# Side-chain replacements in a minibinder against a cytochrome b561 domain protein

The target was a cytochrome b561 bacterial/Ni-hydrogenase domain-containing protein from Alphaproteobacteria.

Target sequence: MLTASRKDYGSIAKLFHWVLAIVILWQLFTGINLHGMEFSAQKAQFIWFHQVIGTLIFSLIALRLIWRFYNRPKFEDSLPKLHKWGSKIVHFLLYALCLWLPIQGSLMTWAGGFDVYLVGLIKVPALVAENKEMYPTFVSFHYTTAMALLSLTLIHIGAGLYHRFITKDAHGVWKRMAVSVQTSNLDK

Starting binder: LLALLAQAPTDPEAAREAARQIKAILKIWKKRPQEFAKKMVRKYVESKGGSSSEVKKALEKMDAEVDQNFESGMIRHILAPLGYHPDQ

Backbone model:
Amino acid sequence: MLTASRKDYGSIAKLFHWVLAIVILWQLFTGINLHGMEFSAQKAQFIWFHQVIGTLIFSLIALRLIWRFYNRPKFEDSLPKLHKWGSKIVHFLLYALCLWLPIQGSLMTWAGGFDVYLVGLIKVPALVAENKEMYPTFVSFHYTTAMALLSLTLIHIGAGLYHRFITKDAHGVWKRMAVSVQTSNLDK
Amino acid sequence: LLALLAQAPTDPEAAREAARQIKAILKIWKKRPQEFAKKMVRKYVESKGGSSSEVKKALEKMDAEVDQNFESGMIRHILAPLGYHPDQ
């Protein structure tokens, strides 16, 4: 009974991870397309929704980190220490970049002379004044950091796919993944 | 709002209040991308040396487009990363 409740929390965390992963990938692709688009009224509307989703990602990741601090995981893996170190570094960098990109986007938006609305609803007081000279630098920095996150995400996905497809224990790996919807999360 | 949604199946007044709050939120969401886009169009035209007349024309074109095609604009935004570009 208590074990089933804790396994249900593990399943919720895995669901949260996959939802965030899809939203982050969507955000990265929309950002790349916006960077390549010529200016238009339509582009301006797309920039608004990109900002809404970006602040949503920030809020969700912040909540996930707060929740993790209150509910420190007791289900430690027994993976080899080499894989554990690599996974920790990649996860730390993913969290850091996912929090930093929306902050960069907000700084860029304020430097351009526009307001930032958290999830399109709540105005966030500007921390940076309009600065036409710095605006192109903020844009370039935001795009470059987004490319770094994309690269890290591809590495993360590749490592996960390697584990899924290359391991000879496909039955055990697949079975644990299927059961983790109702139990504890084995990977992330 | 969440408390109202939880009560809505069994309380018709909670359901009506939840609907009013959702409608108010959607009205704000519909207006804000338009307001943001107008400001950005103005700044863009002015940055290219555009006159007040050119700014007014760009905003009038945008107002007509937004009033007519808000939902279509959202669909294009969703599909743009997939290479969808109608009439382009």
């Amino acid at each position: 009974m208590l074990t089933a409740s804790r396994k249900d929390y593990g399943s919720i965390a895995k669901l949260f991870h996959w939802v965030l992963a899809i939203v982050i990938l969507w955000q990265l692709f929309t950002g790349i397309n916006l960077h390549g688009m010529e200016f238009s009224a339509q582009k301006a509307q797309f920039i608004w929704f990109h900002q809404v989703i970006g602040t949503l990602i920030f809020s969700l990741i912040a909540l996930r980190l707060i929740w993790r601090f209150y509910n420190r995981p007791k289900f430690e893996d027994s993976l080899p220490k080499l894989h554990k170190w690599g996974s920790k570094i990649v996860h730390f960098l993913l969290y850091a970049l996912c929090l930093w990109l929306p902050i960069q986007g907000s700084l860029m938006t304020w430097a351009g002379g526009f307001d930032v609305y958290l999830v399109g609803l709540i105005k966030v007081p500007a921390l940076v004044a309009e600065n036409k000279e710095m605006y192109p630098t903020f844009v370039s920095f935001h795009y470059t950091t987004a490319m770094a996150l994309l690269s890290l995400t591809l590495i993360h996905i590749g490592a996960g796919l390697y584990h899924r497809f290359i391991t000879k224990d496909a039955h055990g790996v697949w079975k644990r993944m299927a059961v983790s919807v109702q139990t504890s999360n084995l990977d992330k | 709002l969440l408390a109202l949604l939880a009560q809505a199946p069994t309380d018709p007044e909670a359901a009506r209040e939840a609907a009013r709050q959702i409608k108010a939120i959607l009205k704000i969401w519909k207006k804000r991308p338009q307001e943001f886009a107008k400001k950005m169009v103005r700044k863009y035209v002015e940055s290219k040396g555009g006159s007040s007349s050119e700014v007014k024309k760009a905003l009038e074109k945008m107002d007509a487009e937004v009033d007519q095609n808000f939902e279509s604009g959202m669909i294009r935004h969703i599909l743009a990363p997939l290479g969808y570009h109608p009439d382009q």

Every structure and every effect on binding described here was computed rather than measured.

## Mutant 1: F36V

F36V shortened Phe36 in binder helix 2, whose ring lay against target Ala44, Ile47, Trp48, Gln51 and Phe114. With this replacement, the complex was predicted to be less stable. No reliable pose emerged, but valine was probably too small to span that largely hydrophobic patch.

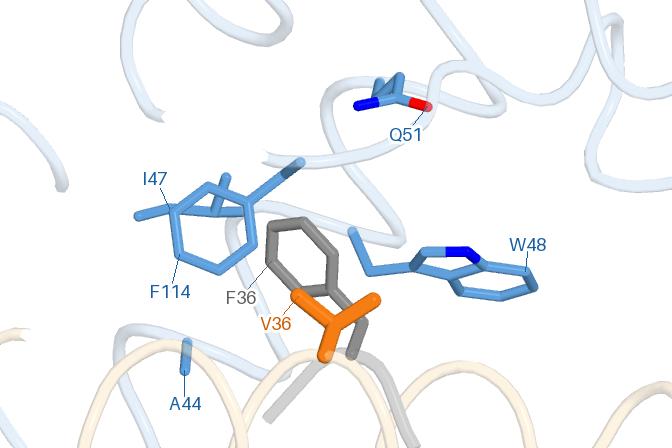
F36V, with the old side chain gray, the new one orange, and target Ala44, Ile47, Trp48, Gln51 and Phe114 blue. Dashes in these pictures mark polar contacts in a single prediction; the discussion ignores those that don't recur across predictions.

## Mutant 2: F36M, R76H, P81M

F36M replaced the same ring, while R76H and P81M altered binder helix 4, where Arg76 had no lasting contact and Pro81 met target Phe29 and Thr30. Together they made the design bind worse in the prediction. Its placement was uncertain; flexible methionine may have substituted poorly for either ring.

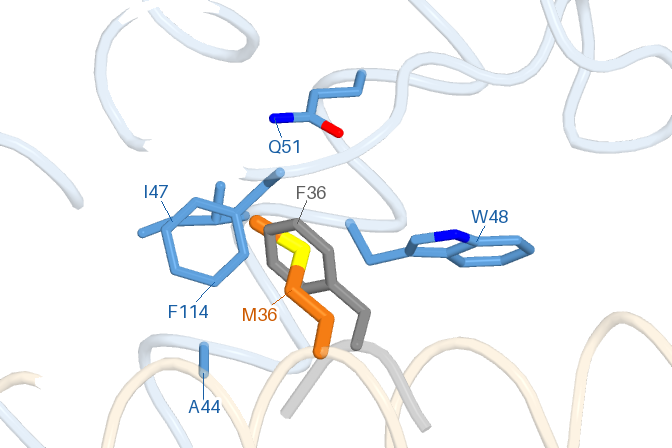
F36M among target Ala44, Ile47, Trp48, Gln51 and Phe114.

## Mutant 3: W29F, F36I, A80G

F36I came with W29F and A80G. Binder Trp29 had touched target Leu121, whereas binder Ala80 had no regular partner. Against the running best, predicted binding was weaker. The binder could not be placed confidently. Smaller side chains may have loosened the packing, and glycine may have destabilized helix 4.

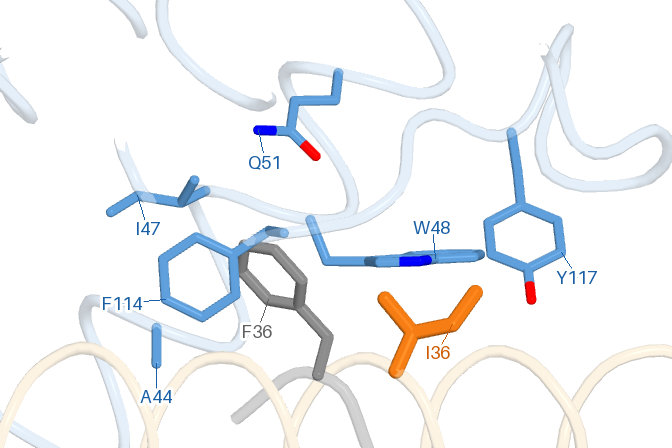
F36I near target Ile47, Trp48, Phe114 and Tyr117.

## Mutant 4: F36L, M74I

F36L put leucine at the same patch, and M74I replaced a helix 4 methionine resting on target Phe49. Afterward the computed affinity was lower, leaving the starting design as the running best. Again there was no dependable pose. Every aliphatic replacement of binder Phe36 had accompanied a loss, suggesting that its flat ring mattered, though only valine was tested alone.

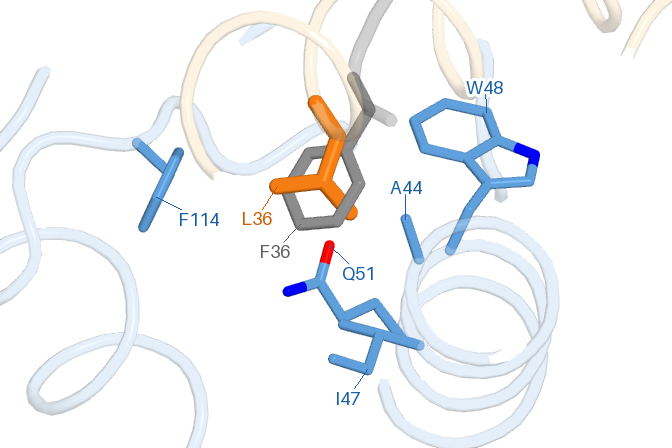
F36L with target Ala44, Ile47, Trp48, Gln51 and Phe114.

## Mutant 5: Y44F, D87S

Y44F removed the hydroxyl from a helix 2 ring lying against target Phe39, and D87S neutralized a loop residue with no persistent contact. The pair strongly favored predicted binding and was carried forward. Binder Phe44 still met target Phe39, while binder Ser87 just grazed target Gln42. These small differences did not explain the gain, and neither replacement could be credited alone.

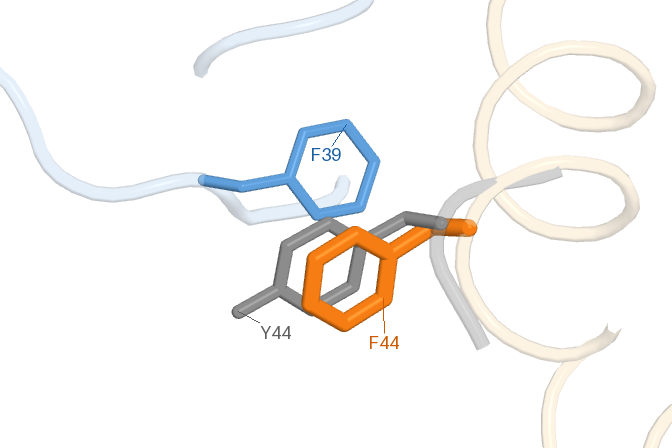
Y44F beside target Phe39.

## Mutant 6: P81I, H85N

P81I replaced the proline now seated against target Trp26, Phe29 and Thr30; H85N changed a loop histidine without a steady partner. With both, the complex was expected to be far less stable. Neither new residue engaged the target, and binder Met74 and His77 lost their packing against target Phe49. Proline's compact shape may have helped seat helix 4.

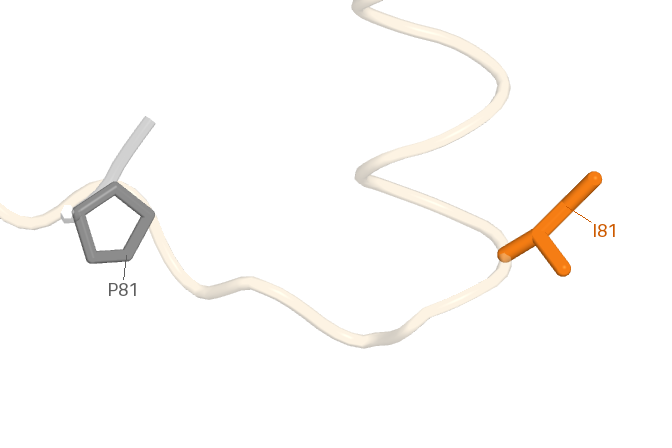
P81I, with the old binder laid onto the new pose and no target residue close enough to draw.

## Mutant 7: K39R, F44E, I78S

K39R altered a helix 2 lysine that touched target Phe114 and hydrogen-bonded to the target's Gly113 backbone. F44E replaced the ring against target Phe39, and I78S a helix 4 residue that met target Trp26 through packing and a backbone hydrogen bond. The combination made modelled binding much worse. No trustworthy pose remained, but putting glutamate and serine against aromatic surfaces was a plausible cost.

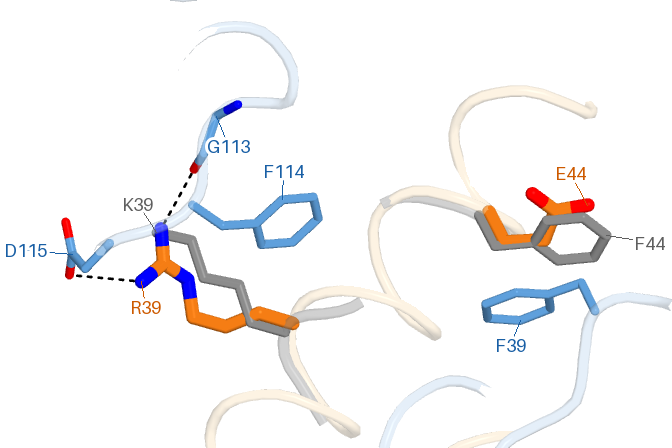
K39R and F44E with target Phe39, Gly113, Phe114 and Asp115.

## Mutant 8: R32V, M40V, A80Y

R32V removed a helix 2 arginine that lay on target Trp48 and Tyr117 and hydrogen-bonded to the backbone of target Gly120 and Leu121. M40V shortened a side chain reaching target Phe39, Ala44, Ile47 and Phe114, and A80Y enlarged one brushing target Asn33. Relative to the running best, predicted binding was far weaker. The pose was unresolved, although valine presumably lacked the reach of either long side chain.

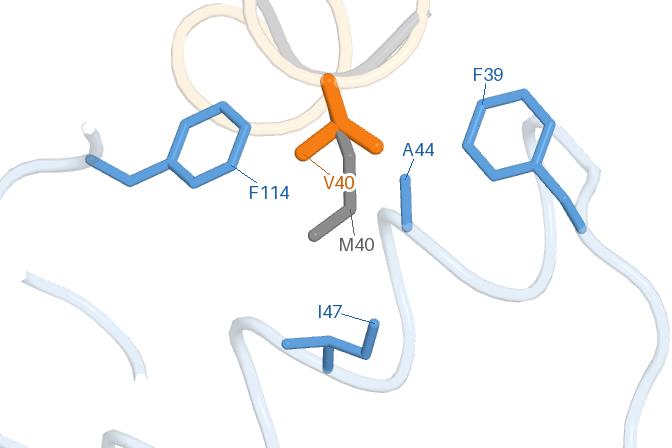
M40V among target Phe39, Ala44, Ile47 and Phe114.

## Mutant 9: K39E, G73A, H77F

K39E reversed the charge beside target Gly113 and Phe114. In helix 4, G73A changed a glycine skimming target Phe46 and Phe49, and H77F a histidine against target Thr30, Phe46, Phe49 and His50. After these replacements, the modelled affinity was lower.

Binder Glu39 kept target Phe114 but lost the backbone hydrogen bond. Binder Ala73 met target Phe46, and binder Phe77 touched target Trp26, Thr30 and Phe46, leaving Phe49 and His50. A carboxylate cannot donate lysine's hydrogen bond, which may have contributed.

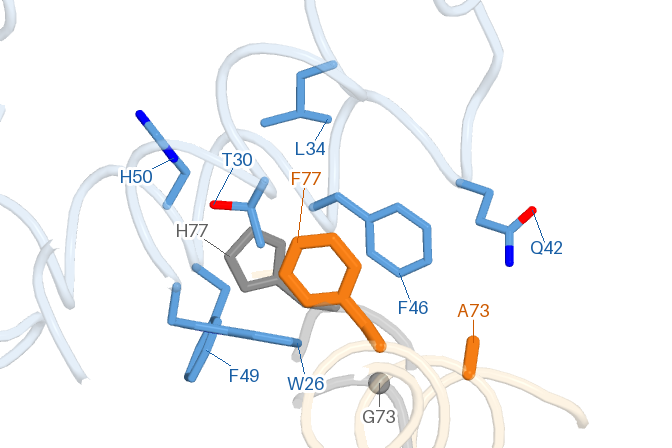
H77F and G73A near target Trp26, Thr30, Phe46, Phe49 and His50.

## Mutant 10: H77Y

H77Y alone replaced the histidine among target Thr30, Phe46, Phe49 and His50. It favored predicted binding and joined the running best. Binder Tyr77 retained those contacts, reached target Ile53, and hydrogen-bonded to target Gln27, Thr30 and His50. Tyrosine probably suited this mixed site by combining an aromatic ring with a polar tip, which phenylalanine lacks.

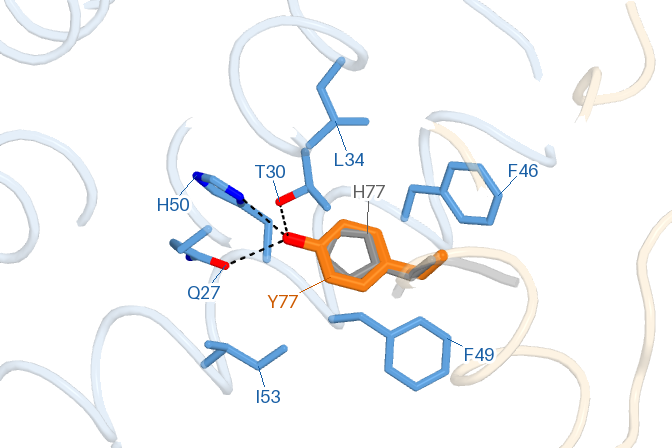
H77Y among target Gln27, Thr30, Phe46, Phe49, His50 and Ile53.

## Mutant 11: P33M

P33M replaced a helix 2 proline tucked against target Trp48 and Phe49. With methionine there, the complex was predicted to be less stable. Binder Met33 kept both contacts and added target Gln45, but the pose shifted, and binder Arg32 lost its hydrogen bonds to the backbone of target Gly120 and Leu121. New packing by binder Ile28 and Trp29 apparently did not compensate.

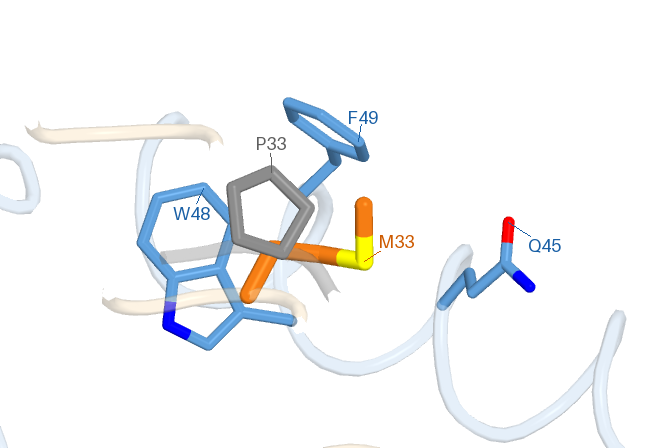
P33M beside target Gln45, Trp48 and Phe49.

## Mutant 12: P33M, F44Y, P81G

Here P33M came with F44Y, next to target Phe39, and P81G, which removed the ring against target Trp26, Phe29 and Thr30. These made the design bind worse in the calculation. Binder Met33 met target Gln45 and Trp48 but not Phe49, binder Tyr44 kept its partner, and binder Gly81 only brushed the proline's former neighbors. Losing either proline's fit could have been responsible.

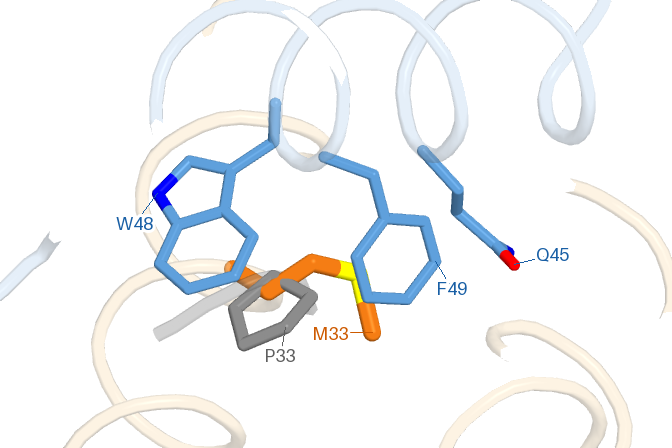
P33M in this combination, with target Gln45, Trp48 and Phe49.

## Mutant 13: F44Y, D67Q, G73V

F44Y restored tyrosine beside target Phe39. D67Q changed a loop residue whose backbone hydrogen-bonded to target Gln45, and G73V a glycine just within reach of target Gln45, Phe46 and Phe49. Compared with the running best, predicted binding was stronger, and all three were kept.

Binder Val73 now packed against the residues glycine had skimmed, while binder Tyr44 and Gln67 preserved their predecessors' contacts. Filling the space beside helix 4 seemed the likeliest reason, though no mutant isolated it.

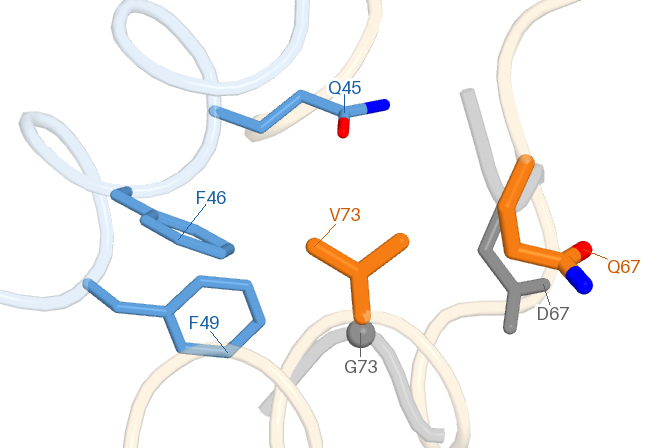
G73V and D67Q with target Gln45, Phe46 and Phe49.

## Mutant 14: M74Y

M74Y introduced a ring where methionine had rested on target Phe49. After this replacement, the computed affinity was much lower. Binder Tyr74 found no stable contact, binder Val66 left target Ala41, and binder Gln67 lost its backbone hydrogen bond to target Gln45. Despite some new helix 2 contacts, the rigid ring probably could not settle where methionine had.

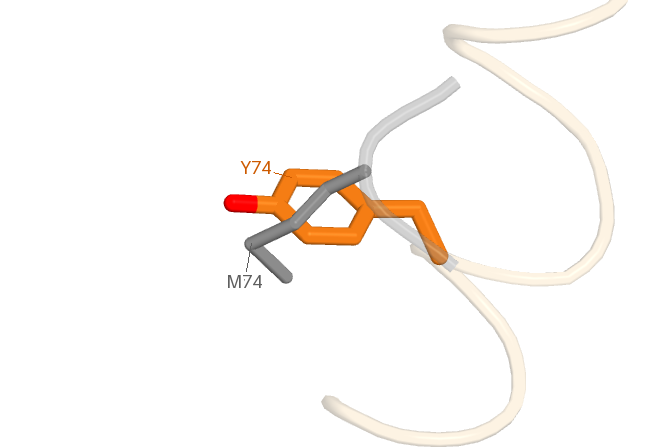
M74Y, with the old binder superposed on the new pose and no target residue near enough to show.

## Mutant 15: F36W, P81T

F36W enlarged the ring against target Ile47, Trp48, Gln51 and Phe114, and P81T replaced the proline on target Trp26, Phe29 and Thr30. The pair strongly disfavored predicted binding.

Binder Trp36 traded target Gln51 for Tyr117 and hydrogen-bonded to the target's Asp115 backbone, while binder Thr81 lost target Phe29. Binder Val66, Gln67 and Val73 also lost contacts, suggesting that one or both replacements disturbed the wider fit.

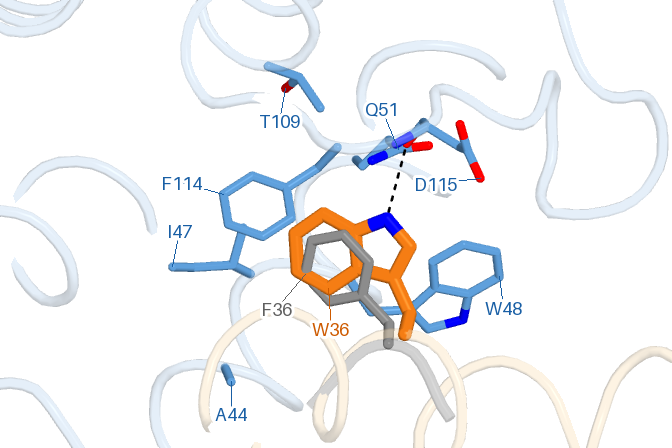
F36W among target Ile47, Trp48, Gln51, Phe114 and Asp115.

## The final design

The overall best was mutant 13, predicted to bind far better than the start. It carried D67Q, G73V, H77Y and D87S, with position 44 back to tyrosine.

Final sequence: LLALLAQAPTDPEAAREAARQIKAILKIWKKRPQEFAKKMVRKYVESKGGSSSEVKKALEKMDAEVQQNFESVMIRYILAPLGYHPSQ

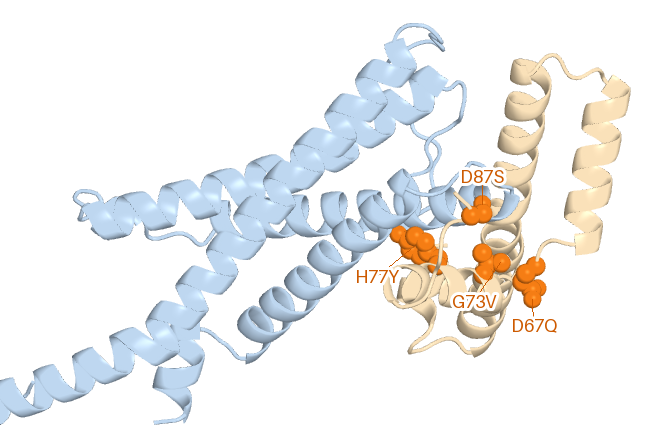
The final complex, with the target pale blue, the binder pale orange, and side chains that differ from the start as orange spheres.

## What this target wants from a binder

The predictions favored close packing of binder helices 2 and 4 against an aromatic-rich surface. On helix 2, that meant phenylalanine at 36 against target Ile47, Trp48 and Phe114, compact Pro33, and either phenylalanine or tyrosine at 44. The binder's long Arg32 and Met40 and positively charged Lys39 also seemed worth keeping, although they were changed only in combinations.

On helix 4, the clearest preferences were for Tyr77, offering both packing and hydrogen bonds, and flexible Met74 against target Phe49. Combined replacements also pointed to valine at 73, hydrophobic Ile78 and Pro81.

The predictions argued against shrinking binder Phe36, lengthening Pro33 to methionine or putting tyrosine at 74, and less directly against charged or polar replacements at 44 and 78. New contacts alone were a poor guide, since several mutants gained some, lost established ones and were predicted to bind worse.